The starting design is a nanobody set against a largely helical surface of a DUF6455 domain-containing protein from Shimia. All three CDR loops take part, along with the framework face beside them. The structures and binding effects described here are inferred by computation, not observed.

Target sequence: MPDIAKMKRHASLVDTAAARLGIDLEEQALSGALRFDEISDAVLKCMSCTNPDDCAHWLSRNEPVAESPPVYCRNKSLMRRLKEVPA

Starting nanobody: QVQLQESGGGLVQAGGSLRLSCAASGSSFYLLDAGWYRQAPGKLRELVAAILVYDTTMYADSVKGRFTISRDNAKNTVYLQMNSLKAEDTAVYYCNAAVLIDDEVGGYWGQGTQVTVSS

Folding the sequences together gives this model.
């Protein structure tokens, strides 16, 4: 049985990181750009992160929209895809 | 592996209600995030409602207040209660779920169930 409390914590980190990059994950899911297996996978990847405290610190700063996630983020490829605007 | 089976579709008059069910079956799996998509002829498939493993829900604006998603984890089943149905709700409804097997996440789709709302 997966650790639901840890999943909730990391889902919050993923959502906040996306928001810091200008991405609304709920809107991406509703538009069809983001599938449920991608959401679940992103949370599990975040749960295996070796730098969660550093990520939380980065997210706690009240700063303008960032261009990229921290280099250690296991979800950086997903975030880059979602950040791109169709031509 | 895992199979998703939708049921509960059919023909209903505008203003009516239907309840869709999506039952997951298989060996040694855990149902994570799940939801319902719909596709009308000539249109793109759209997310209708989702329920995450920690019970957070999302709804398309077009169905808010009329549809309710829920889950019964003991039965590995996701439900969509559809009230105040409109002709615009006519579509094939597909269950989609993220499933955990041996620490890997896979995405699964049902075959779809037709919902037809007559005026």
């Amino acid at each position: 049985m997966p650790d639901i409390a840890k999943m909730k914590r990391h889902a919050s980190l993923v959502d906040t990181a996306a928001a810091r990059l200008g991405i609304d994950l709920e809107e991406q899911a509703l538009s069809g750009a983001l599938r449920f297996d991608e959401i679940s996978d992103a949370v599990l990847k975040c749960m295996s992160c070796t730098n969660p405290d550093d990520c939380a610190h980065w997210l706690s700063r009240n700063e303008p929209v960032a261009e990229s996630p921290p280099v250690y983020c296991r979800n950086k490829s997903l975030m880059r895809r979602l950040k791109e605007v169709p031509a | 592996q895992v199979q998703l089976q939708e049921s509960g579709g059919g023909l209903v008059q505008a203003g009516g209600s239907l309840r869709l069910s999506c039952a997951a079956s298989g060996s040694s799996f855990y149902l994570l995030d799940a939801g319902w998509y719909r596709q009308a002829p000539g249109k793109l498939r759209e997310l209708v409602a989702a329920i995450l493993v920690y019970d957070t829900t999302m709804y398309a604006d077009s169905v808010k207040g009329r549809f309710t998603i829920s889950r019964d984890n003991a039965k590995n089943t996701v439900y969509l209660q559809m009230n105040s149905l409109k002709a615009e709700d006519t579509a094939v409804y597909y269950c989609n779920a993220a499933v955990l097997i041996d620490d890997e996440v896979g995405g699964y789709w049902g075959q779809g169930t037709q919902v037809t709302v007559s005026s």

Numbering runs sequentially along each chain, without an antibody scheme. The binder's Tyr37, Leu47, Ala50 and Asn96 gather around the target's Phe36. In CDR1, Asp33 hydrogen-bonds to the target's Ser40. CDR2 reaches target residues Met7, Lys8, Ala11 and Glu26, while Val105 of CDR3 lies across the target's Asp37, Ser40 and Leu44. Every substitution is in the binder, and each candidate is built on and compared with the working design, the best so far.

Introduce Tyr30His and what you get is no real shift in predicted binding. Both rings rest against the target's Met1 and Pro2, so the smaller, more polar histidine seems to do the same job at this edge of CDR1. The working design keeps tyrosine.

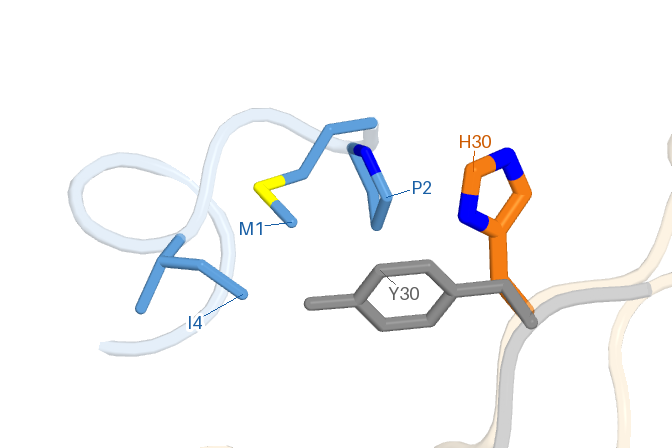
Tyr30His beside the target's Met1, Pro2 and Ile4, with the old side chain in gray, the new one in orange and target residues in blue. Dashes in these pictures mark polar contacts in a single prediction; the text counts only contacts that most of the models share.

For Asp33Trp/Ala98Lys, the predicted outcome is a large loss of affinity, and the pair is dropped. The model cannot place this binder reliably. Asp33 had hydrogen-bonded to the target's Ser40 and Ala98 had sat against its Asp37. Two much larger side chains may simply not fit, though we cannot blame either individually.

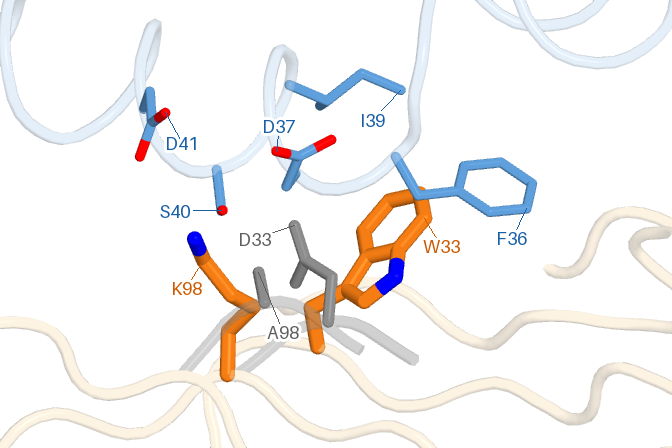
Asp33Trp/Ala98Lys with target residues Phe36, Asp37, Ile39, Ser40 and Asp41.

From what the model says, Tyr54Val/Ala98Ser likely enhances binding, and this becomes the working design. Valine in CDR2 meets the target's Lys8 and Ala11 just as tyrosine did. Serine in CDR3 keeps alanine's contact with the target's Asp37, also touches Phe36, and hydrogen-bonds to Ser40. A hydroxyl that finds a partner while adding little bulk is a plausible explanation, but the two substitutions are not separated.

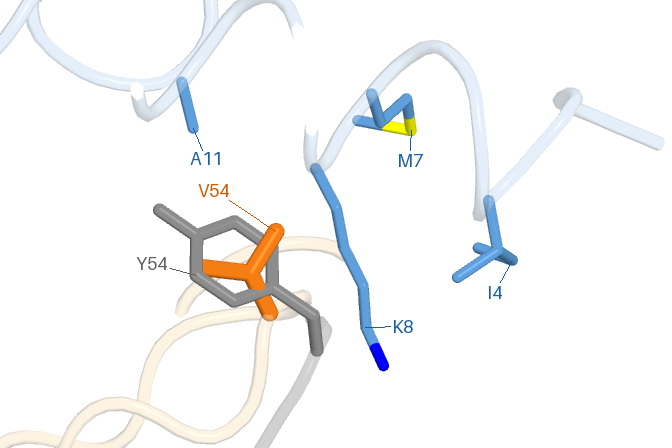
Tyr54Val with target residues Ile4, Met7, Lys8 and Ala11.

The Tyr59Leu/Val105Gly variant is predicted to lose affinity and is set aside. Position 59 only grazes the target's Leu30 with either side chain. Glycine at 105, however, gives up valine's contacts with the target's Asp37 and Ser40 and scarcely reaches Leu44. Nearby, the target's Phe36 trades the binder's Ser98 for Asp33. The lost packing at 105 is the likelier cause.

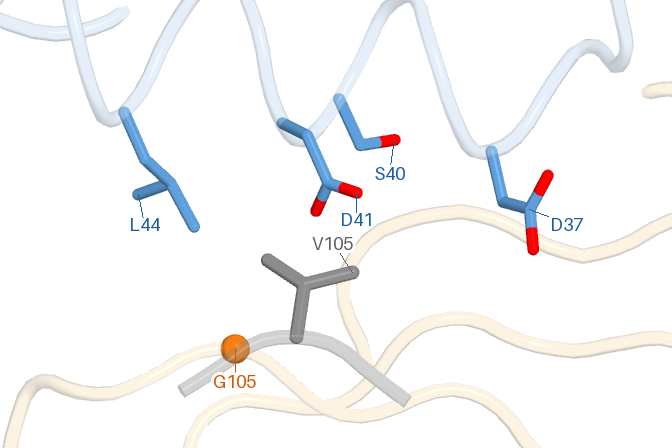
Val105Gly with target residues Asp37, Ser40, Asp41 and Leu44.

Introduce Gly35Pro/Val54Pro/Leu100Trp and you get a steep decline in predicted binding, so none is kept. The original residues lay near the target's Phe36, against Lys8 and Ala11, and against Pro2, respectively. Now no dependable complex emerges. Proline restricts the backbone and tryptophan demands space, so any of the three could be responsible.

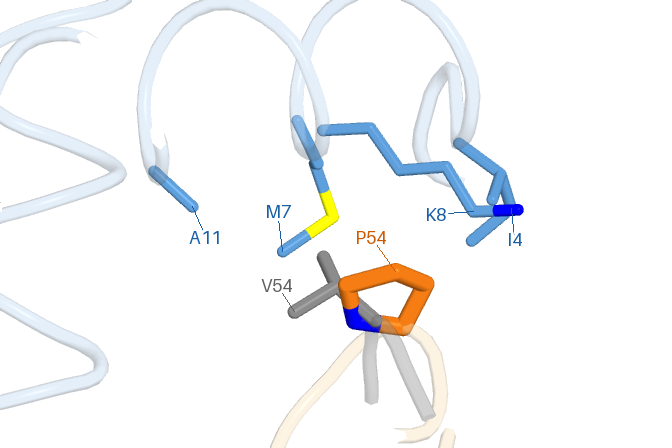
Val54Pro, laid onto the earlier design's pose, with target residues Ile4, Met7, Lys8 and Ala11.

For Gly35Val, the predicted outcome is a large loss of affinity, and glycine stays. Gly35 only brushes the target's Phe36, yet with valine the model finds no convincing way to seat the binder. Glycine may be leaving room for that ring or for neighbouring binder side chains. A residue can matter while making almost no contact.

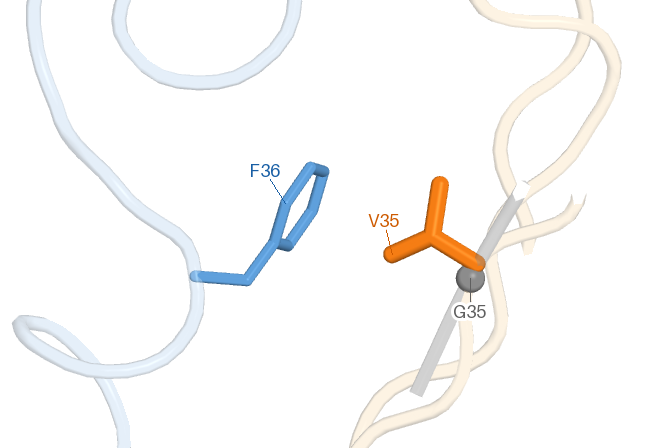
Gly35Val beside the target's Phe36.

According to the model, Gly107Ser likely enhances binding, and it joins the working design. Glycine hardly reaches the target's Asp37, whereas serine rests against it. The binder's Val54 also picks up the target's Met7. A small polar side chain suits the neighbourhood of a carboxylate, and it may also steady CDR3.

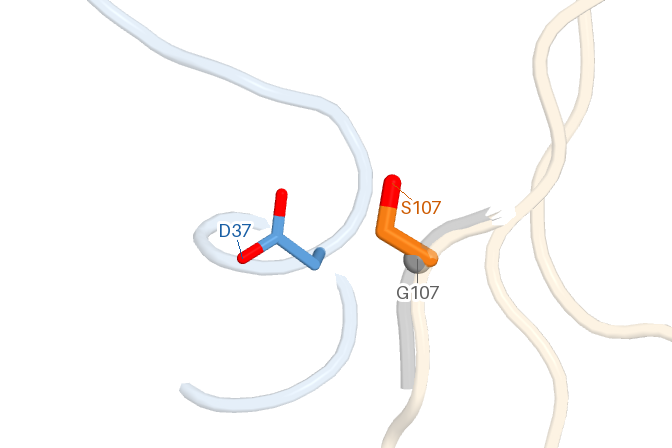
Gly107Ser beside the target's Asp37.

The Ala34Pro variant is expected to lose much of its affinity and is discarded. Ala34 makes only glancing contact with the target's Phe36, and the proline version has no trustworthy placement. Proline lacks a backbone NH, so it may disturb the strand leaving CDR1, right next to the binder's Asp33.

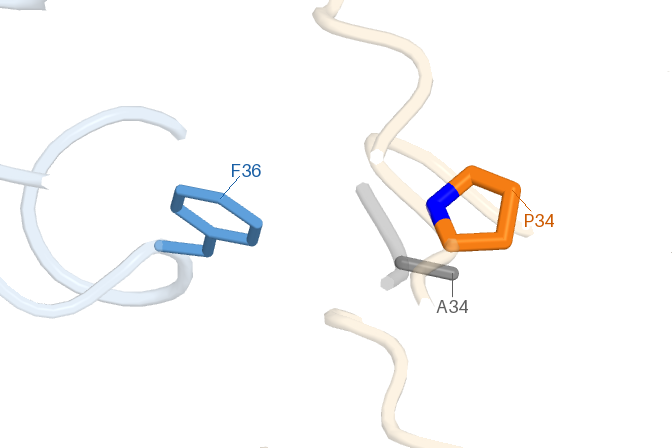
Ala34Pro beside the target's Phe36.

Introduce Leu31Ile/Met58Phe/Tyr59Phe and you get an improvement in predicted binding, so all three enter the working design. Position 31 has no consistent target contact before or after, and 59 still only skims the target's Leu30. At 58, methionine touched the target's Glu26, while phenylalanine also covers Ala29 and Leu30. A broad ring on this nonpolar patch is the most evident explanation, though it is not tested alone. The gain comes even as the binder's Tyr37 leaves the target's Phe36 and Val54 leaves Met7.

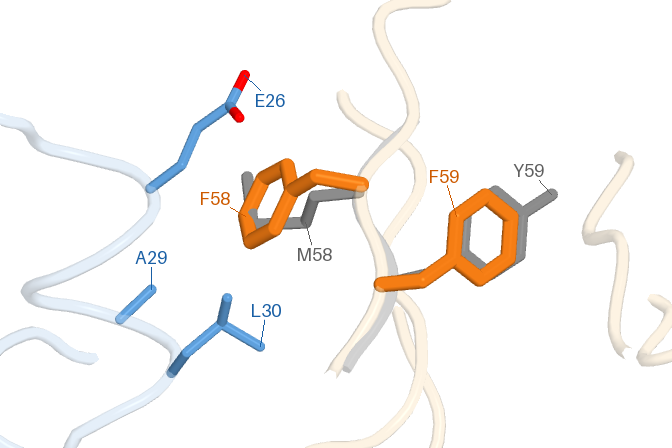
Met58Phe/Tyr59Phe with target residues Glu26, Ala29 and Leu30.

For Ala50Asn/Val105Leu/Ser107Tyr, the predicted outcome is a large loss of affinity, and the working design stands. Asn50 still meets the target's Phe36, and Tyr107 its Asp37. Leu105 keeps the target's Leu44 but exchanges Asp37 and Ser40 for Asp41. The binder's Leu47 loses the target's Ala29 and Leu30, and Asn96 loses Phe36, although Phe58 now reaches that ring. Together, the larger side chains appear to shift how the binder sits.

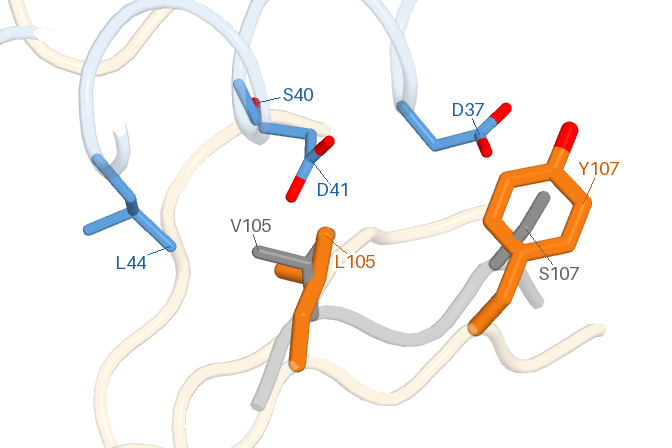
Val105Leu/Ser107Tyr with target residues Asp37, Ser40, Asp41 and Leu44.

From what the model says, Val105Thr likely diminishes binding sharply, so valine remains. Threonine has nearly the same shape, with a hydroxyl replacing one methyl. It keeps the target's Ser40 and Leu44 but loses Asp37, as does the binder's Ser98. Farther off, Phe58 slides from the target's Leu30 to Leu25, Phe59 makes a backbone hydrogen bond to the target's Glu26, and Tyr37 regains the target's Phe36. These gains do not compensate, which suggests that position 105 needs a nonpolar side chain.

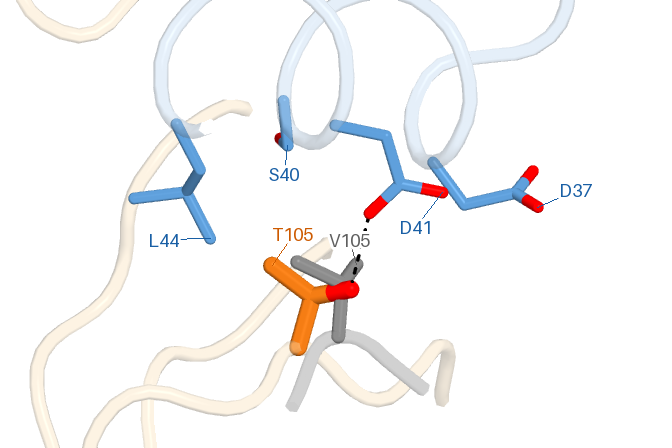
Val105Thr with target residues Asp37, Ser40, Asp41 and Leu44.

The Val53Ile/Leu100Tyr/Ser107Arg variant suffers a large drop in predicted affinity and is not adopted. Ile53 extends from the target's Met7 to Val43 and Leu44, Tyr100 stays on its Pro2, and Arg107 forms a salt bridge with its Asp37. Yet the binder's Ser98 loses the target's Phe36 and Asp37, and Leu32 loses Ser40. The added bulk may pry open the centre of the interface. An attractive new contact does not guarantee a better design.

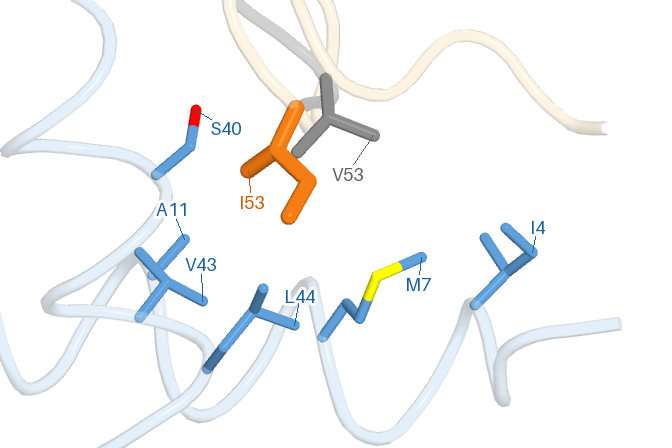
Val53Ile with target residues Ile4, Met7, Ala11, Ser40, Val43 and Leu44.

Introduce Val54Asp/Val105Ile and predicted binding stays about level, leaving the working design as it is. Asp54 retains the target's Lys8 and Ala11. Ile105 holds all of valine's contacts and adds the target's Asp41. The binder's Tyr37, Phe58 and Phe59 rearrange as they did with Val105Thr, so that rearrangement alone probably does not explain threonine's penalty.

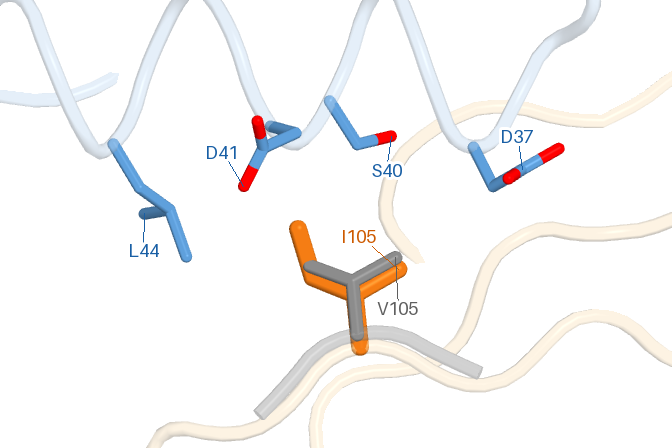
Val105Ile with target residues Asp37, Ser40, Asp41 and Leu44.

For Val54Asp alone, the predicted outcome is essentially no change in affinity, and it is not carried forward. Aspartate touches the target's Lys8 and Ala11 as valine does, and the binder's neighbouring Asp55 gains a salt bridge to that lysine. Such a pairing may earn little if it has to compete with water.

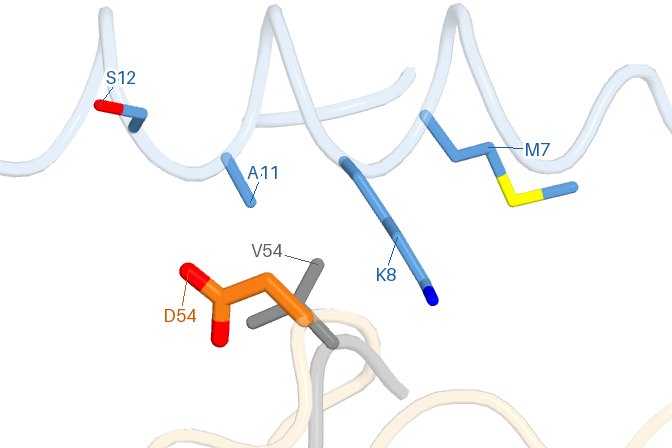
Val54Asp with target residues Met7, Lys8, Ala11 and Ser12.

By the model's account, Val105Ile alone likely has little effect on binding, and valine is retained. Isoleucine again covers the target's Asp37, Ser40 and Leu44, plus Asp41. Like valine, it is nonpolar and branched at the beta carbon, which seems to matter more than the extra reach.

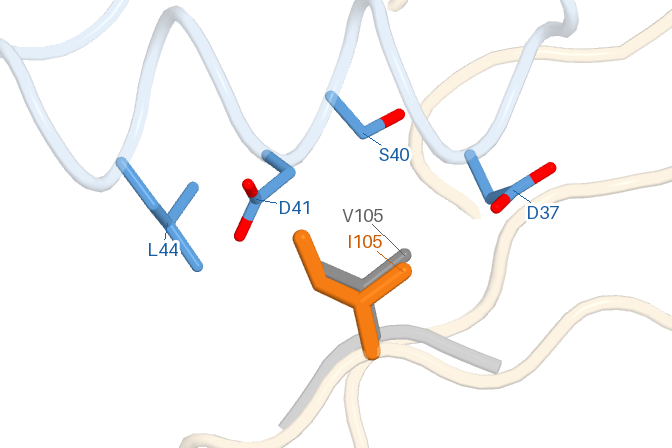
Val105Ile on its own, with target residues Asp37, Ser40, Asp41 and Leu44.

The Phe58Leu/Ser107Gly variant is predicted to lose a great deal of affinity and is left behind. Leu58 touches the target's Glu26 but no longer Ala29 or Leu30, and Gly107 withdraws from its Asp37. The binder's Val53 also loses the target's Met7. Since serine has already outperformed glycine at 107, both substitutions may contribute.

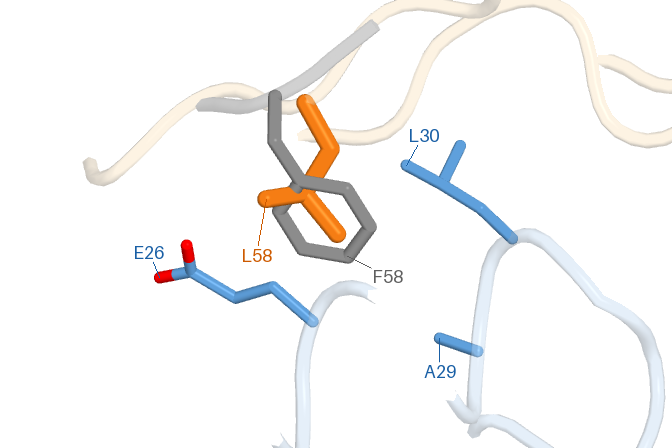
Phe58Leu with target residues Glu26, Ala29 and Leu30.

Introduce Asp33Ala/Thr56Pro and you get a decline in predicted binding, so neither is kept. In the working design, Asp33 leans on the target's Phe36 and hydrogen-bonds to both the side chain and backbone of Ser40. Alanine makes neither bond, and the binder's Asn96 also slips off Phe36. Pro56 gives up only a faint contact with the target's Glu26. The missing hydrogen bonds are the likelier cause, though proline could also strain CDR2.

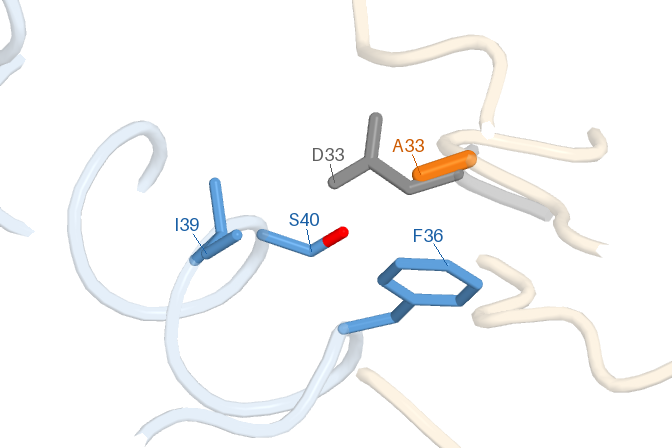
Asp33Ala with target residues Phe36, Ile39 and Ser40.

The best design overall carries Leu31Ile/Tyr54Val/Met58Phe/Tyr59Phe/Ala98Ser/Gly107Ser. It is predicted to bind far better than the starting nanobody, and its interface is modelled with confidence.

Final nanobody: QVQLQESGGGLVQAGGSLRLSCAASGSSFYILDAGWYRQAPGKLRELVAAILVVDTTFFADSVKGRFTISRDNAKNTVYLQMNSLKAEDTAVYYCNASVLIDDEVGSYWGQGTQVTVSS

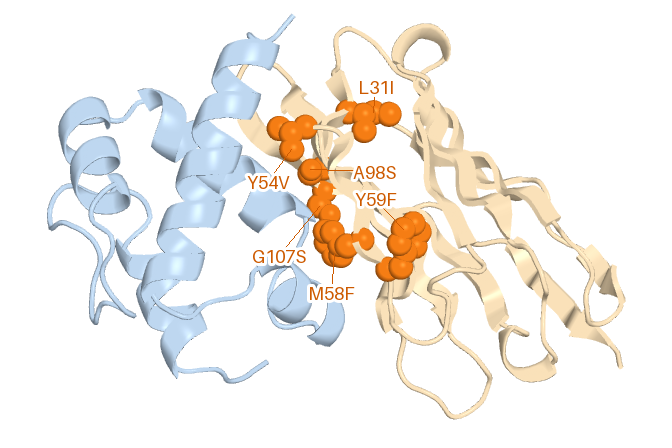
The whole final complex, with the target in pale blue, the binder in pale orange and side chains that differ from the start as orange spheres.

What, then, does this target want? The predictions favor a close fit around its Phe36, Asp37 and Ser40. The binder's Leu47, Ala50 and Asn96 surround the aromatic ring, Asp33 and Ser98 hydrogen-bond to the target's serine, and a small Ser107 rests against its aspartate. On the flanks, they favor a nonpolar, beta-branched valine or isoleucine at binder position 105, reaching the target's Leu44, and phenylalanine at 58, covering the target's Ala29 and Leu30. Binder positions 30 and 54 are more forgiving, accepting histidine and aspartate respectively.

The predictions argue against proline at binder position 34, replacing Gly35, and threonine or probably glycine at 105. They also discourage stripping Asp33 of its hydrogen bonds or putting bulky side chains at 33, 98, 100 or 107, although that evidence comes only from combined substitutions.